Side-chain swaps in a nanobody against a Paenibacillus LuxR-family regulator

The target was a LuxR-family regulatory protein from an unclassified Paenibacillus.

Target sequence: MLPLISDSLGLTERENEVISGILRGFSNKEMAQALFASPYTVQDHLKSIFLKTGLNSRRELIWQLHIKYSLNS

Starting nanobody, numbered sequentially along the chain: QVQLQESGGGLVQPGGSLRLSCAASGFPVEYLRMGWFRQAPGKEREFVAASGTRGGPPNYADSVKGRFTISTDNAKNTVYLQMNSLNSGDTAVYYCAAGPFLFTNFRNEKTIDYWGQGTQVTVSS

Modelled complex:
């Protein structure tokens, strides 16, 4: 189960859906199908996501998940 | 695994200043939302300050605005809290707090994944 994305970043609901797809391992093409959108629309969402978060890649988005589940047990 | 170590607490006179430091290890602070909470005896822990999202403005509790300043030094992997014009209401244990900025909202303490052990600040005459 994915954690809730912070609402302090100004992300739209659609942008949150794209981030969730990336964190589940979906490609841009797979996300476009799932969201009933064009691949160009997914790319535009990704550009906005990177601008709003300051992250520069899908890998950095995935690192955010890794940091959260890097347990101090 | 992220670990946080606070320092810089102590005894200070009213009107005085103090600078707290929080050294992070295990991940670069540029990928973290960093901030400070405090807890006075018998009270619930309360938000003090949070760094902004990668170049964005910091956030402060109303009770400390204009007196406290949060800053980060990415090269030292450290966040600071400069506390000026201290008064008796600022006496508390101060905790450094962190989490990945995508999932961490300092307005909701339950979203915070990593906490320091705390450093005591005492303001007395």

All structures and effects on binding were computed, not measured.

The first trial, Gly99→Arg, altered a CDR3 residue of the nanobody that had no steady contact with the target. The variant underperformed the starting design by a wide margin in silico, and no reliable binding mode emerged. Lost contacts could not explain this, although a long, charged side chain may have crowded the base of the loop.

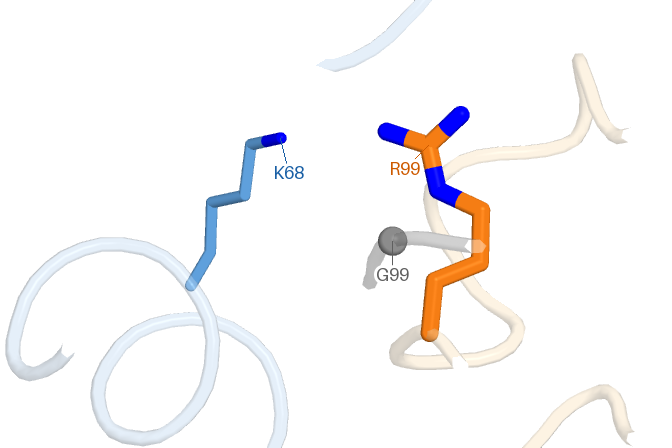
Gly99→Arg near target Lys68, with the old residue in gray, the new one in orange and the target's residues in blue. These views use one predicted model apiece and draw its polar contacts as dashes; some don't hold up in repeat predictions, and the text doesn't count them.

The second trial combined Tyr31→His + Leu102→Val. In CDR1, Tyr31 had rested against target Leu55, Glu60 and Trp63, hydrogen-bonding to Glu60 and, through its backbone, to Gln64. In CDR3, Leu102 had touched target Ile5, Ile19 and Gln64, with backbone hydrogen bonds to Ser6 and Gln64. Predicted binding was far weaker, and the complex could not be modelled with confidence. Both swaps shrank a contact residue, but this trial could not divide the blame between them.

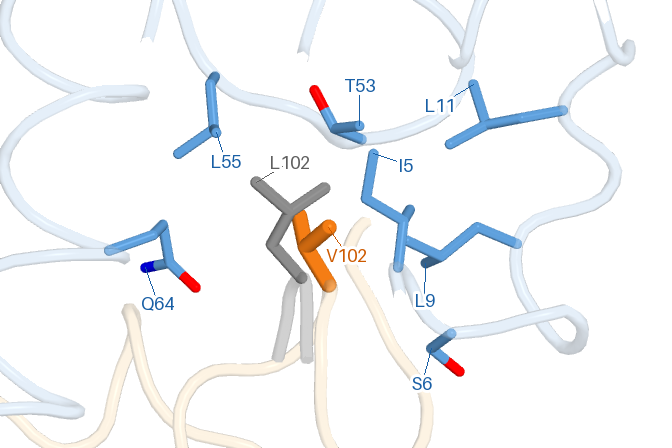
Leu102→Val, overlaid on the earlier pose, near target Ile5, Ser6, Leu55 and Gln64.

Tyr31→Asn next replaced the ring lying against target Leu55, Glu60 and Trp63 with a small amide. It came out behind in the prediction, with its placement uncertain. Asparagine can form hydrogen bonds, but it probably lacked the reach and broad surface needed to cover this helical patch.

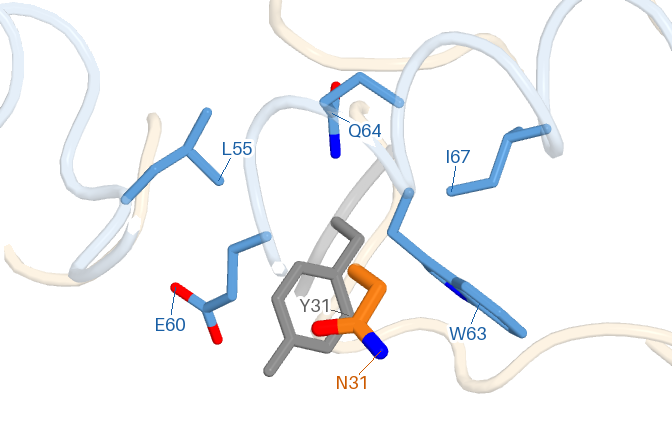
Tyr31→Asn beside target Leu55, Glu60, Trp63 and Gln64.

Pro100→Asp changed a CDR3 residue that sat against target Gln64, Ile67 and Lys68. The swap was expected to reduce affinity, and it gave no dependable pose. Although the lysine offered a possible charge partner, a carboxylate was likely a poor match for Ile67 and the hydrocarbon portions of its neighbours.

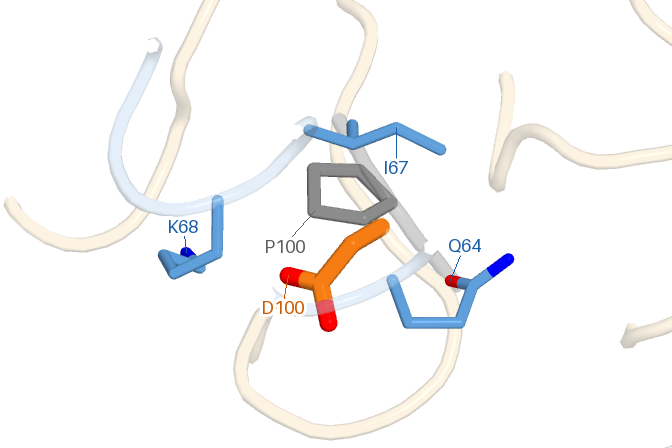
Pro100→Asp facing target Gln64, Ile67 and Lys68.

Further along CDR3, Asn105→His replaced a residue that hydrogen-bonded to target Asp7. Predicted binding was essentially unchanged, and the starting design remained the parent sequence. The histidine leaned on target Ser6 instead, while nanobody Phe101 gained a contact with target Leu9, so the new packing may have offset the lost bond.

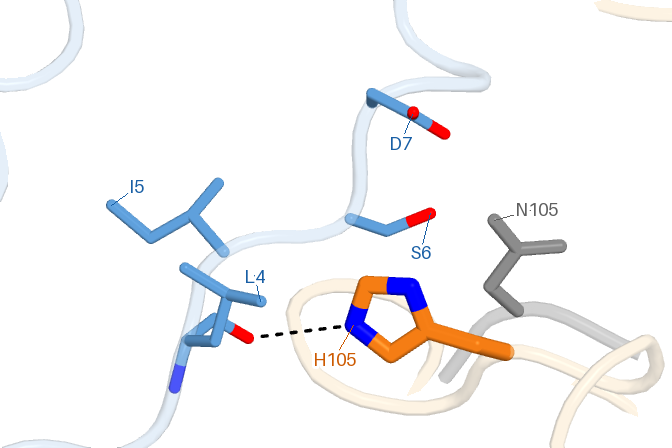
Asn105→His alongside target Leu4, Ile5, Ser6 and Asp7.

Phe103→Gly removed a CDR3 ring nestled among target Pro3, Ile5, Leu23, Gln64, Leu65 and Lys68. The variant was predicted to bind far more weakly and had no trustworthy position on the target. The ring had bridged the target's N-terminal loop and two helices, and glycine presumably left that largely nonpolar pocket empty while loosening CDR3.

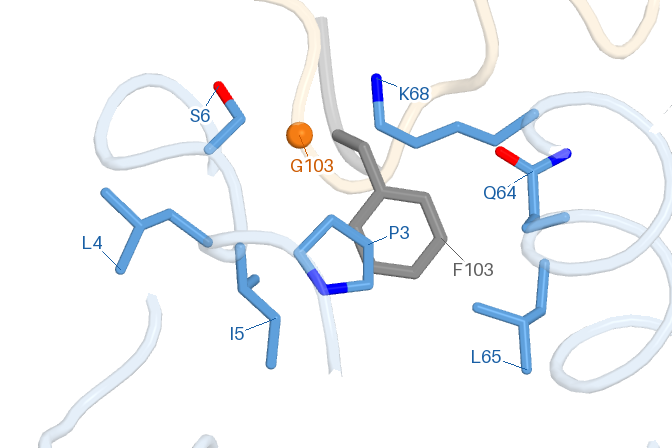
Phe103→Gly, overlaid on the earlier pose, among target Pro3, Ile5, Leu65 and Lys68.

The seventh trial, Leu102→Asn, put a polar group where leucine had met target Ile5, Ile19 and Gln64. It fell far behind the parent sequence in the prediction, and its pose was unresolved. An amide buried between isoleucines would give up water with little in return, which may also have unsettled the backbone pairing with target Ser6.

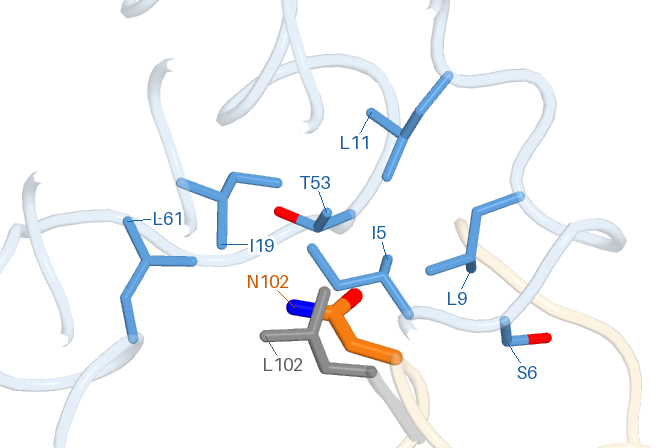
Leu102→Asn, overlaid on the earlier pose, near target Ile5, Ser6, Leu9 and Ile19.

In CDR2, Arg54→Asp reversed the charge of a residue that lay against target Gly54 and hydrogen-bonded to its backbone. A large loss of affinity was predicted, with no credible complex. Aspartate is short and cannot donate a hydrogen bond to a backbone carbonyl, and its charge may have been unwelcome near target Glu60.

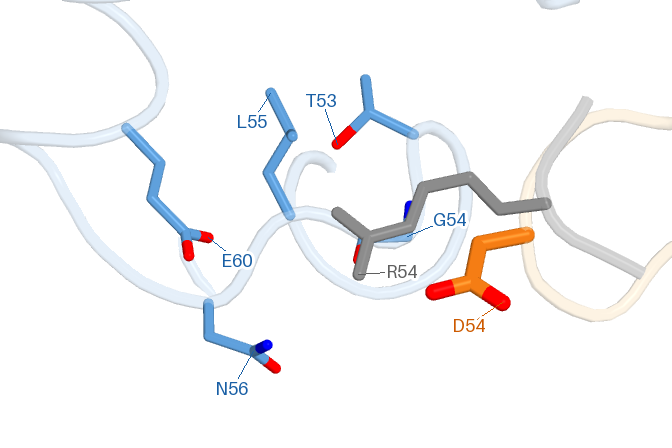
Arg54→Asp near target Thr53, Gly54, Asn56 and Glu60.

Arg54→Tyr placed a neutral ring at the same contact with target Gly54. This variant underperformed in silico and likewise lacked a reliable pose. Together, the two swaps suggested that bulk was not enough, and that the site suited a long, flexible, positively charged hydrogen-bond donor.

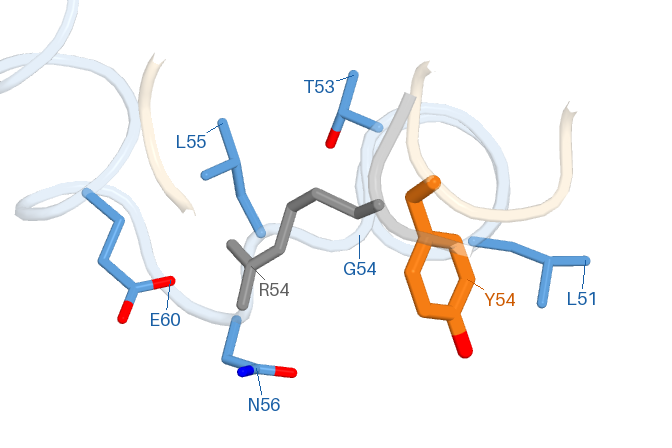
Arg54→Tyr near target Leu51, Gly54, Asn56 and Glu60.

Phe101→Gln altered a CDR3 residue whose ring touched target Thr53, Leu55 and Gln64, and whose backbone hydrogen-bonded to Gln64. Predicted binding was much weaker, and the nanobody could not be placed with any certainty. A polar amide was probably a poor cover for the nonpolar surface around target Leu55.

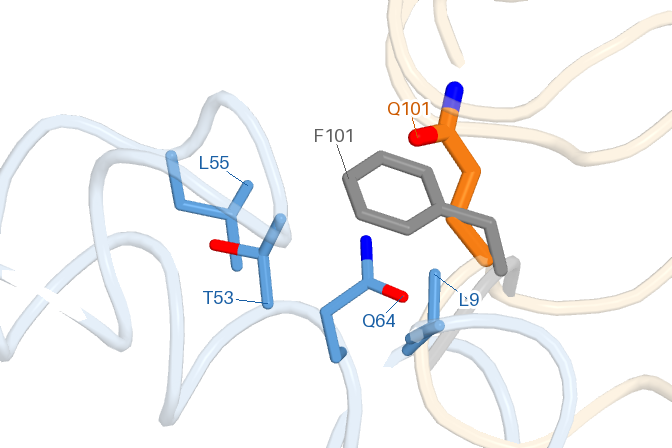
Phe101→Gln, overlaid on the earlier pose, beside target Leu9, Thr53, Leu55 and Gln64.

Leu102→Val was then tested alone, shortening the side chain that reached target Ile5, Ile19 and Gln64. It was predicted to bind more weakly, again without a settled pose. Valine is nonpolar but branches close to the backbone, so it may have fallen short of Ile19. Taken with the asparagine result, this implied that the pocket needed both the length and the hydrophobicity of leucine.

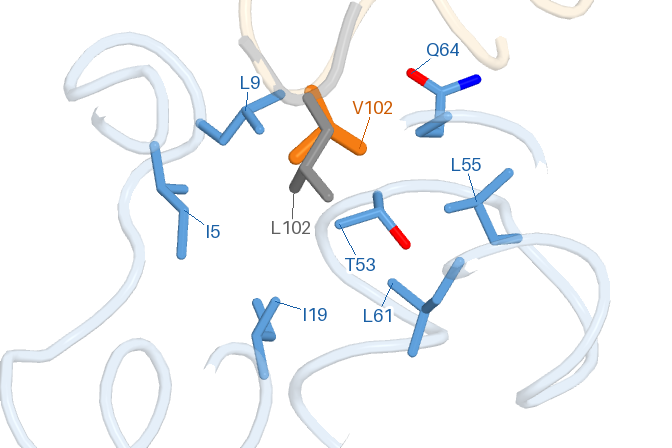
Leu102→Val, overlaid on the earlier pose, among target Ile5, Ile19, Leu55 and Leu61.

The twelfth trial paired Phe101→Leu + Thr111→Asn in CDR3. Phe101 had lain against target Thr53, Leu55 and Gln64, whereas Thr111 only grazed target Lys68. The pair outperformed the starting design in silico and became the parent sequence. Leu101 kept the Leu55 contact and the backbone bond to Gln64, Asn111 remained marginal, and nanobody Asp113 added packing to its salt bridge with target Lys68. Position 101 thus appeared to need a nonpolar side chain, though not necessarily a ring. Neither swap was tested alone, so neither could be credited with the gain.

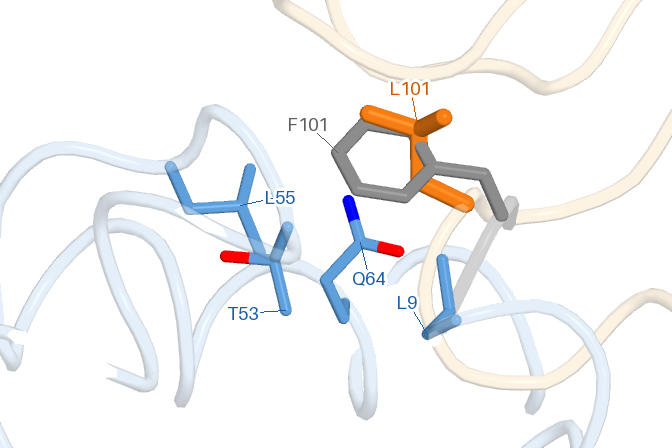
Phe101→Leu beside target Leu9, Thr53, Leu55 and Gln64.

At the end of CDR3, Tyr114→Ser shortened a residue that hydrogen-bonded to the backbone of target Ile67 and rested on Leu71. The swap was expected to reduce affinity sharply, and no convincing pose remained. Serine retained a hydroxyl, but probably could neither reach the same backbone nor replace the packing of the ring.

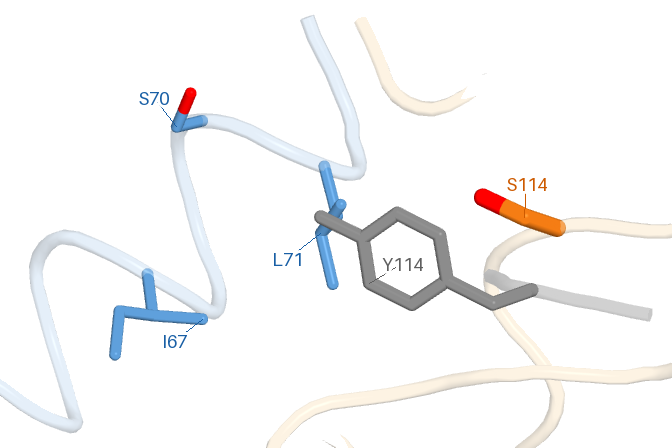
Tyr114→Ser near target Ile67, Ser70 and Leu71.

Pro100→Leu exchanged a residue that, in the current parent sequence, touched target Ile67 and Lys68. The variant came out level in the prediction and was not carried forward. Leucine contacted both residues and also Gln64, but packing was lost between nanobody Leu32, Thr53 and Asp113 and target Ile67, Leu9 and Lys68, respectively. In contrast to aspartate, a nonpolar replacement seemed acceptable, with the local gain perhaps cancelled by losses elsewhere.

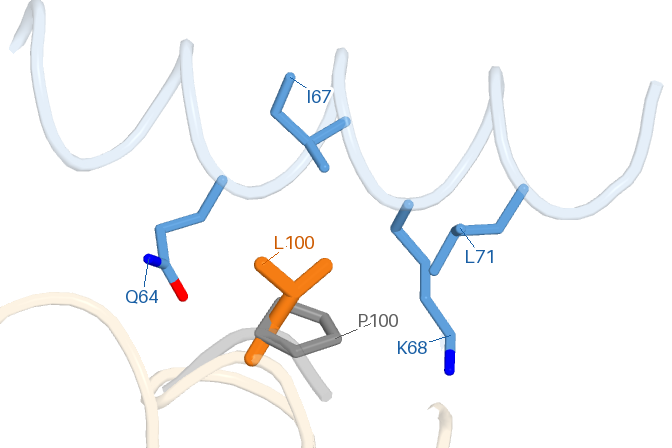
Pro100→Leu facing target Gln64, Ile67, Lys68 and Leu71.

Asn105→Leu replaced the CDR3 hydrogen-bond partner of target Asp7 with a hydrocarbon side chain. The variant underperformed heavily in silico, with no well-defined binding mode. Since histidine had been tolerated without that bond, the likelier problem was a purely nonpolar group beside the target's polar stretch from Ser6 to Ser8.

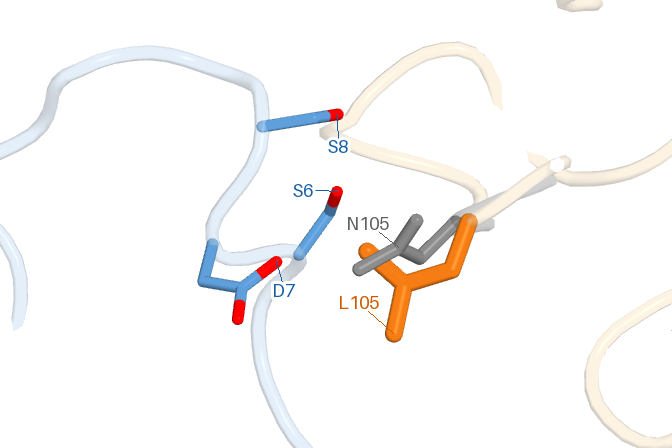
Asn105→Leu, overlaid on the earlier pose, alongside target Ser6, Asp7 and Ser8.

Tyr31→Trp enlarged the CDR1 ring, which in this parent sequence touched target Leu55 and Glu60, hydrogen-bonded to Glu60 and made a backbone bond to Gln64. The variant was predicted to bind more tightly and became the new parent sequence. Trp31 gave up the Glu60 hydrogen bond but kept the other contacts and extended across target Trp63 and Ile67. Elsewhere, nanobody Leu101 gained packing with target Leu9 and Thr53, and nanobody Gly55 formed a backbone-to-backbone bond with target Lys52, while nanobody Arg54 lost its bond to target Gly54. Broad aromatic coverage apparently mattered more at position 31 than the tyrosine hydroxyl, consistent with the poor showing of asparagine.

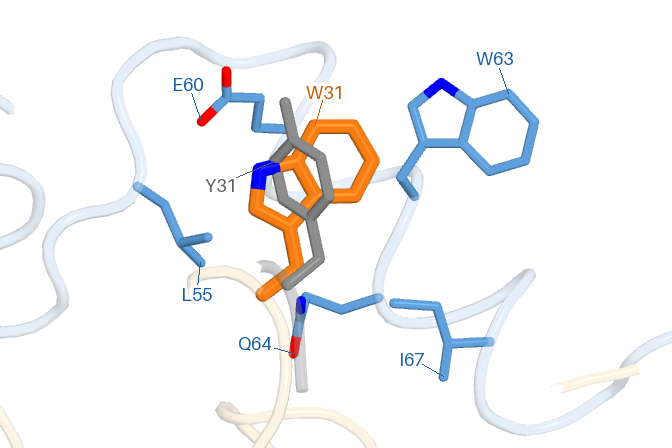
Tyr31→Trp against target Leu55, Glu60, Trp63, Gln64 and Ile67.

Trp31→Pro then replaced the indole spanning target Leu55, Glu60, Trp63 and Ile67, at the residue whose backbone bonded to Gln64. Predicted binding was far weaker, and the pose became unreliable. Proline offers much less surface and restricts the backbone, so it probably uncovered the patch and may have distorted CDR1.

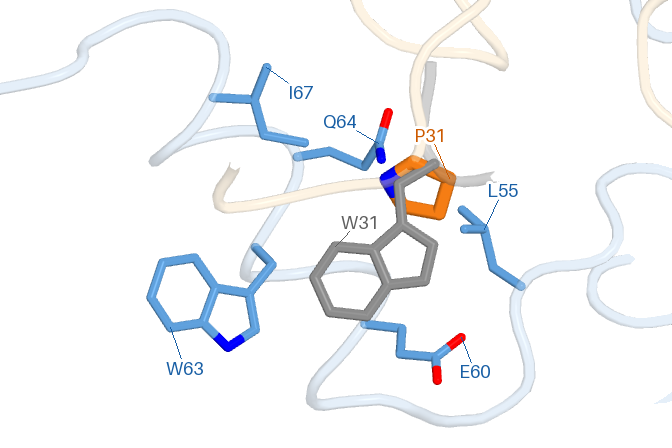
Trp31→Pro, overlaid on the earlier pose, near target Leu55, Glu60, Trp63 and Ile67.

The next trial combined Trp31→Pro + Glu109→Pro, changing the same indole over target Leu55, Glu60, Trp63 and Ile67 along with a CDR3 glutamate that had no lasting target contact. The pair came out far behind in the prediction, without a dependable complex. Proline at position 31 had been enough for a large loss, so the separate effect of Glu109→Pro remained unknown.

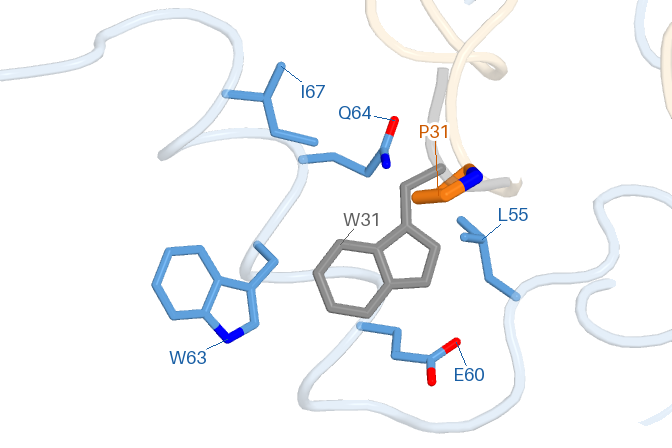
Trp31→Pro from the double swap, overlaid on the earlier pose, near target Leu55, Trp63, Gln64 and Ile67.

Gly55→Ala added a methyl group to the CDR2 residue whose backbone paired with that of target Lys52. The swap was expected to enhance affinity and was retained. Ala55 touched target Leu9 in place of the Lys52 bond, while nanobody Thr53 and Arg54 gained hydrogen bonds to the backbones of target Ser8 and Leu51, respectively. The methyl probably supplied a small hydrophobic contact and steadied CDR2 in a shape that suited its neighbours.

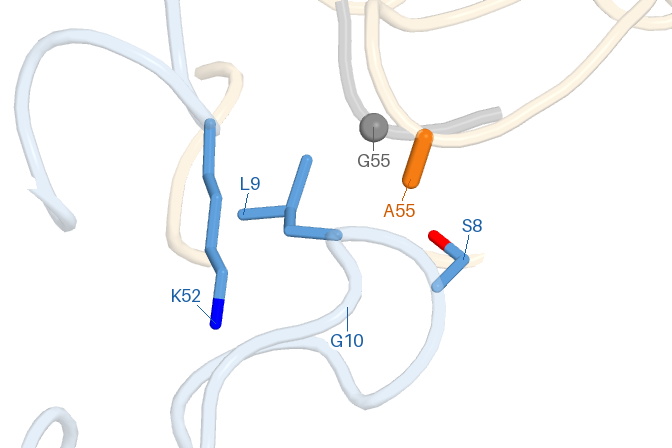
Gly55→Ala near target Ser8, Leu9, Gly10 and Lys52.

The best design overall carried Tyr31→Trp + Gly55→Ala + Phe101→Leu + Thr111→Asn. It was predicted to bind far more tightly than the starting nanobody, and its interface was modelled with confidence.

Final sequence: QVQLQESGGGLVQPGGSLRLSCAASGFPVEWLRMGWFRQAPGKEREFVAASGTRAGPPNYADSVKGRFTISTDNAKNTVYLQMNSLNSGDTAVYYCAAGPLLFTNFRNEKNIDYWGQGTQVTVSS

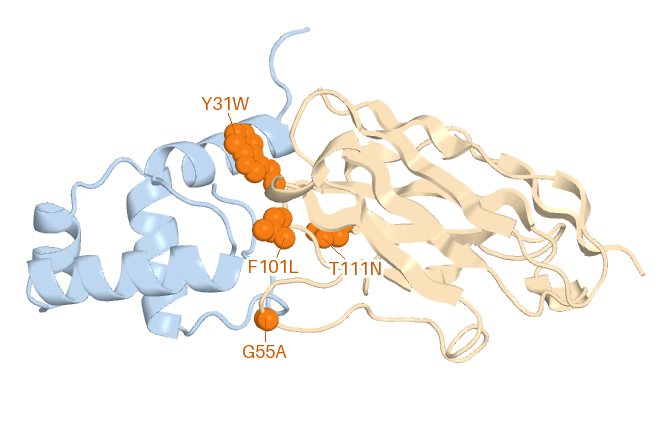
The final complex, with the target in pale blue, the nanobody in pale orange and the side chains that differ from the start as orange spheres.

Overall, the predictions favored a binder with a nonpolar CDR3 core set between the target's N-terminal loop and its helices. That core comprised proline or leucine at position 100 against target Ile67 and Lys68, a hydrophobic residue at 101 over Leu9 and Leu55, leucine at 102 reaching Ile19, and phenylalanine at 103 in the pocket lined by Pro3, Ile5, Leu23 and Leu65. Backbone hydrogen bonds to target Ser6 and Gln64 accompanied this packing. In CDR1, a large aromatic residue at 31, preferably tryptophan, covered target Leu55, Trp63 and Ile67.

Around this core, the predictions favored arginine at binder position 54, alanine at 55, a polar residue at 105 and tyrosine at 114. The final model also held salt bridges from nanobody Arg107 and Asp113 to target Asp7 and Lys68, although no swap tested them. The changes to avoid were polar or charged side chains at positions 100 to 102, smaller residues at 31, 102, 103 or 114, aspartate or tyrosine at 54, leucine at 105, and arginine in place of Gly99.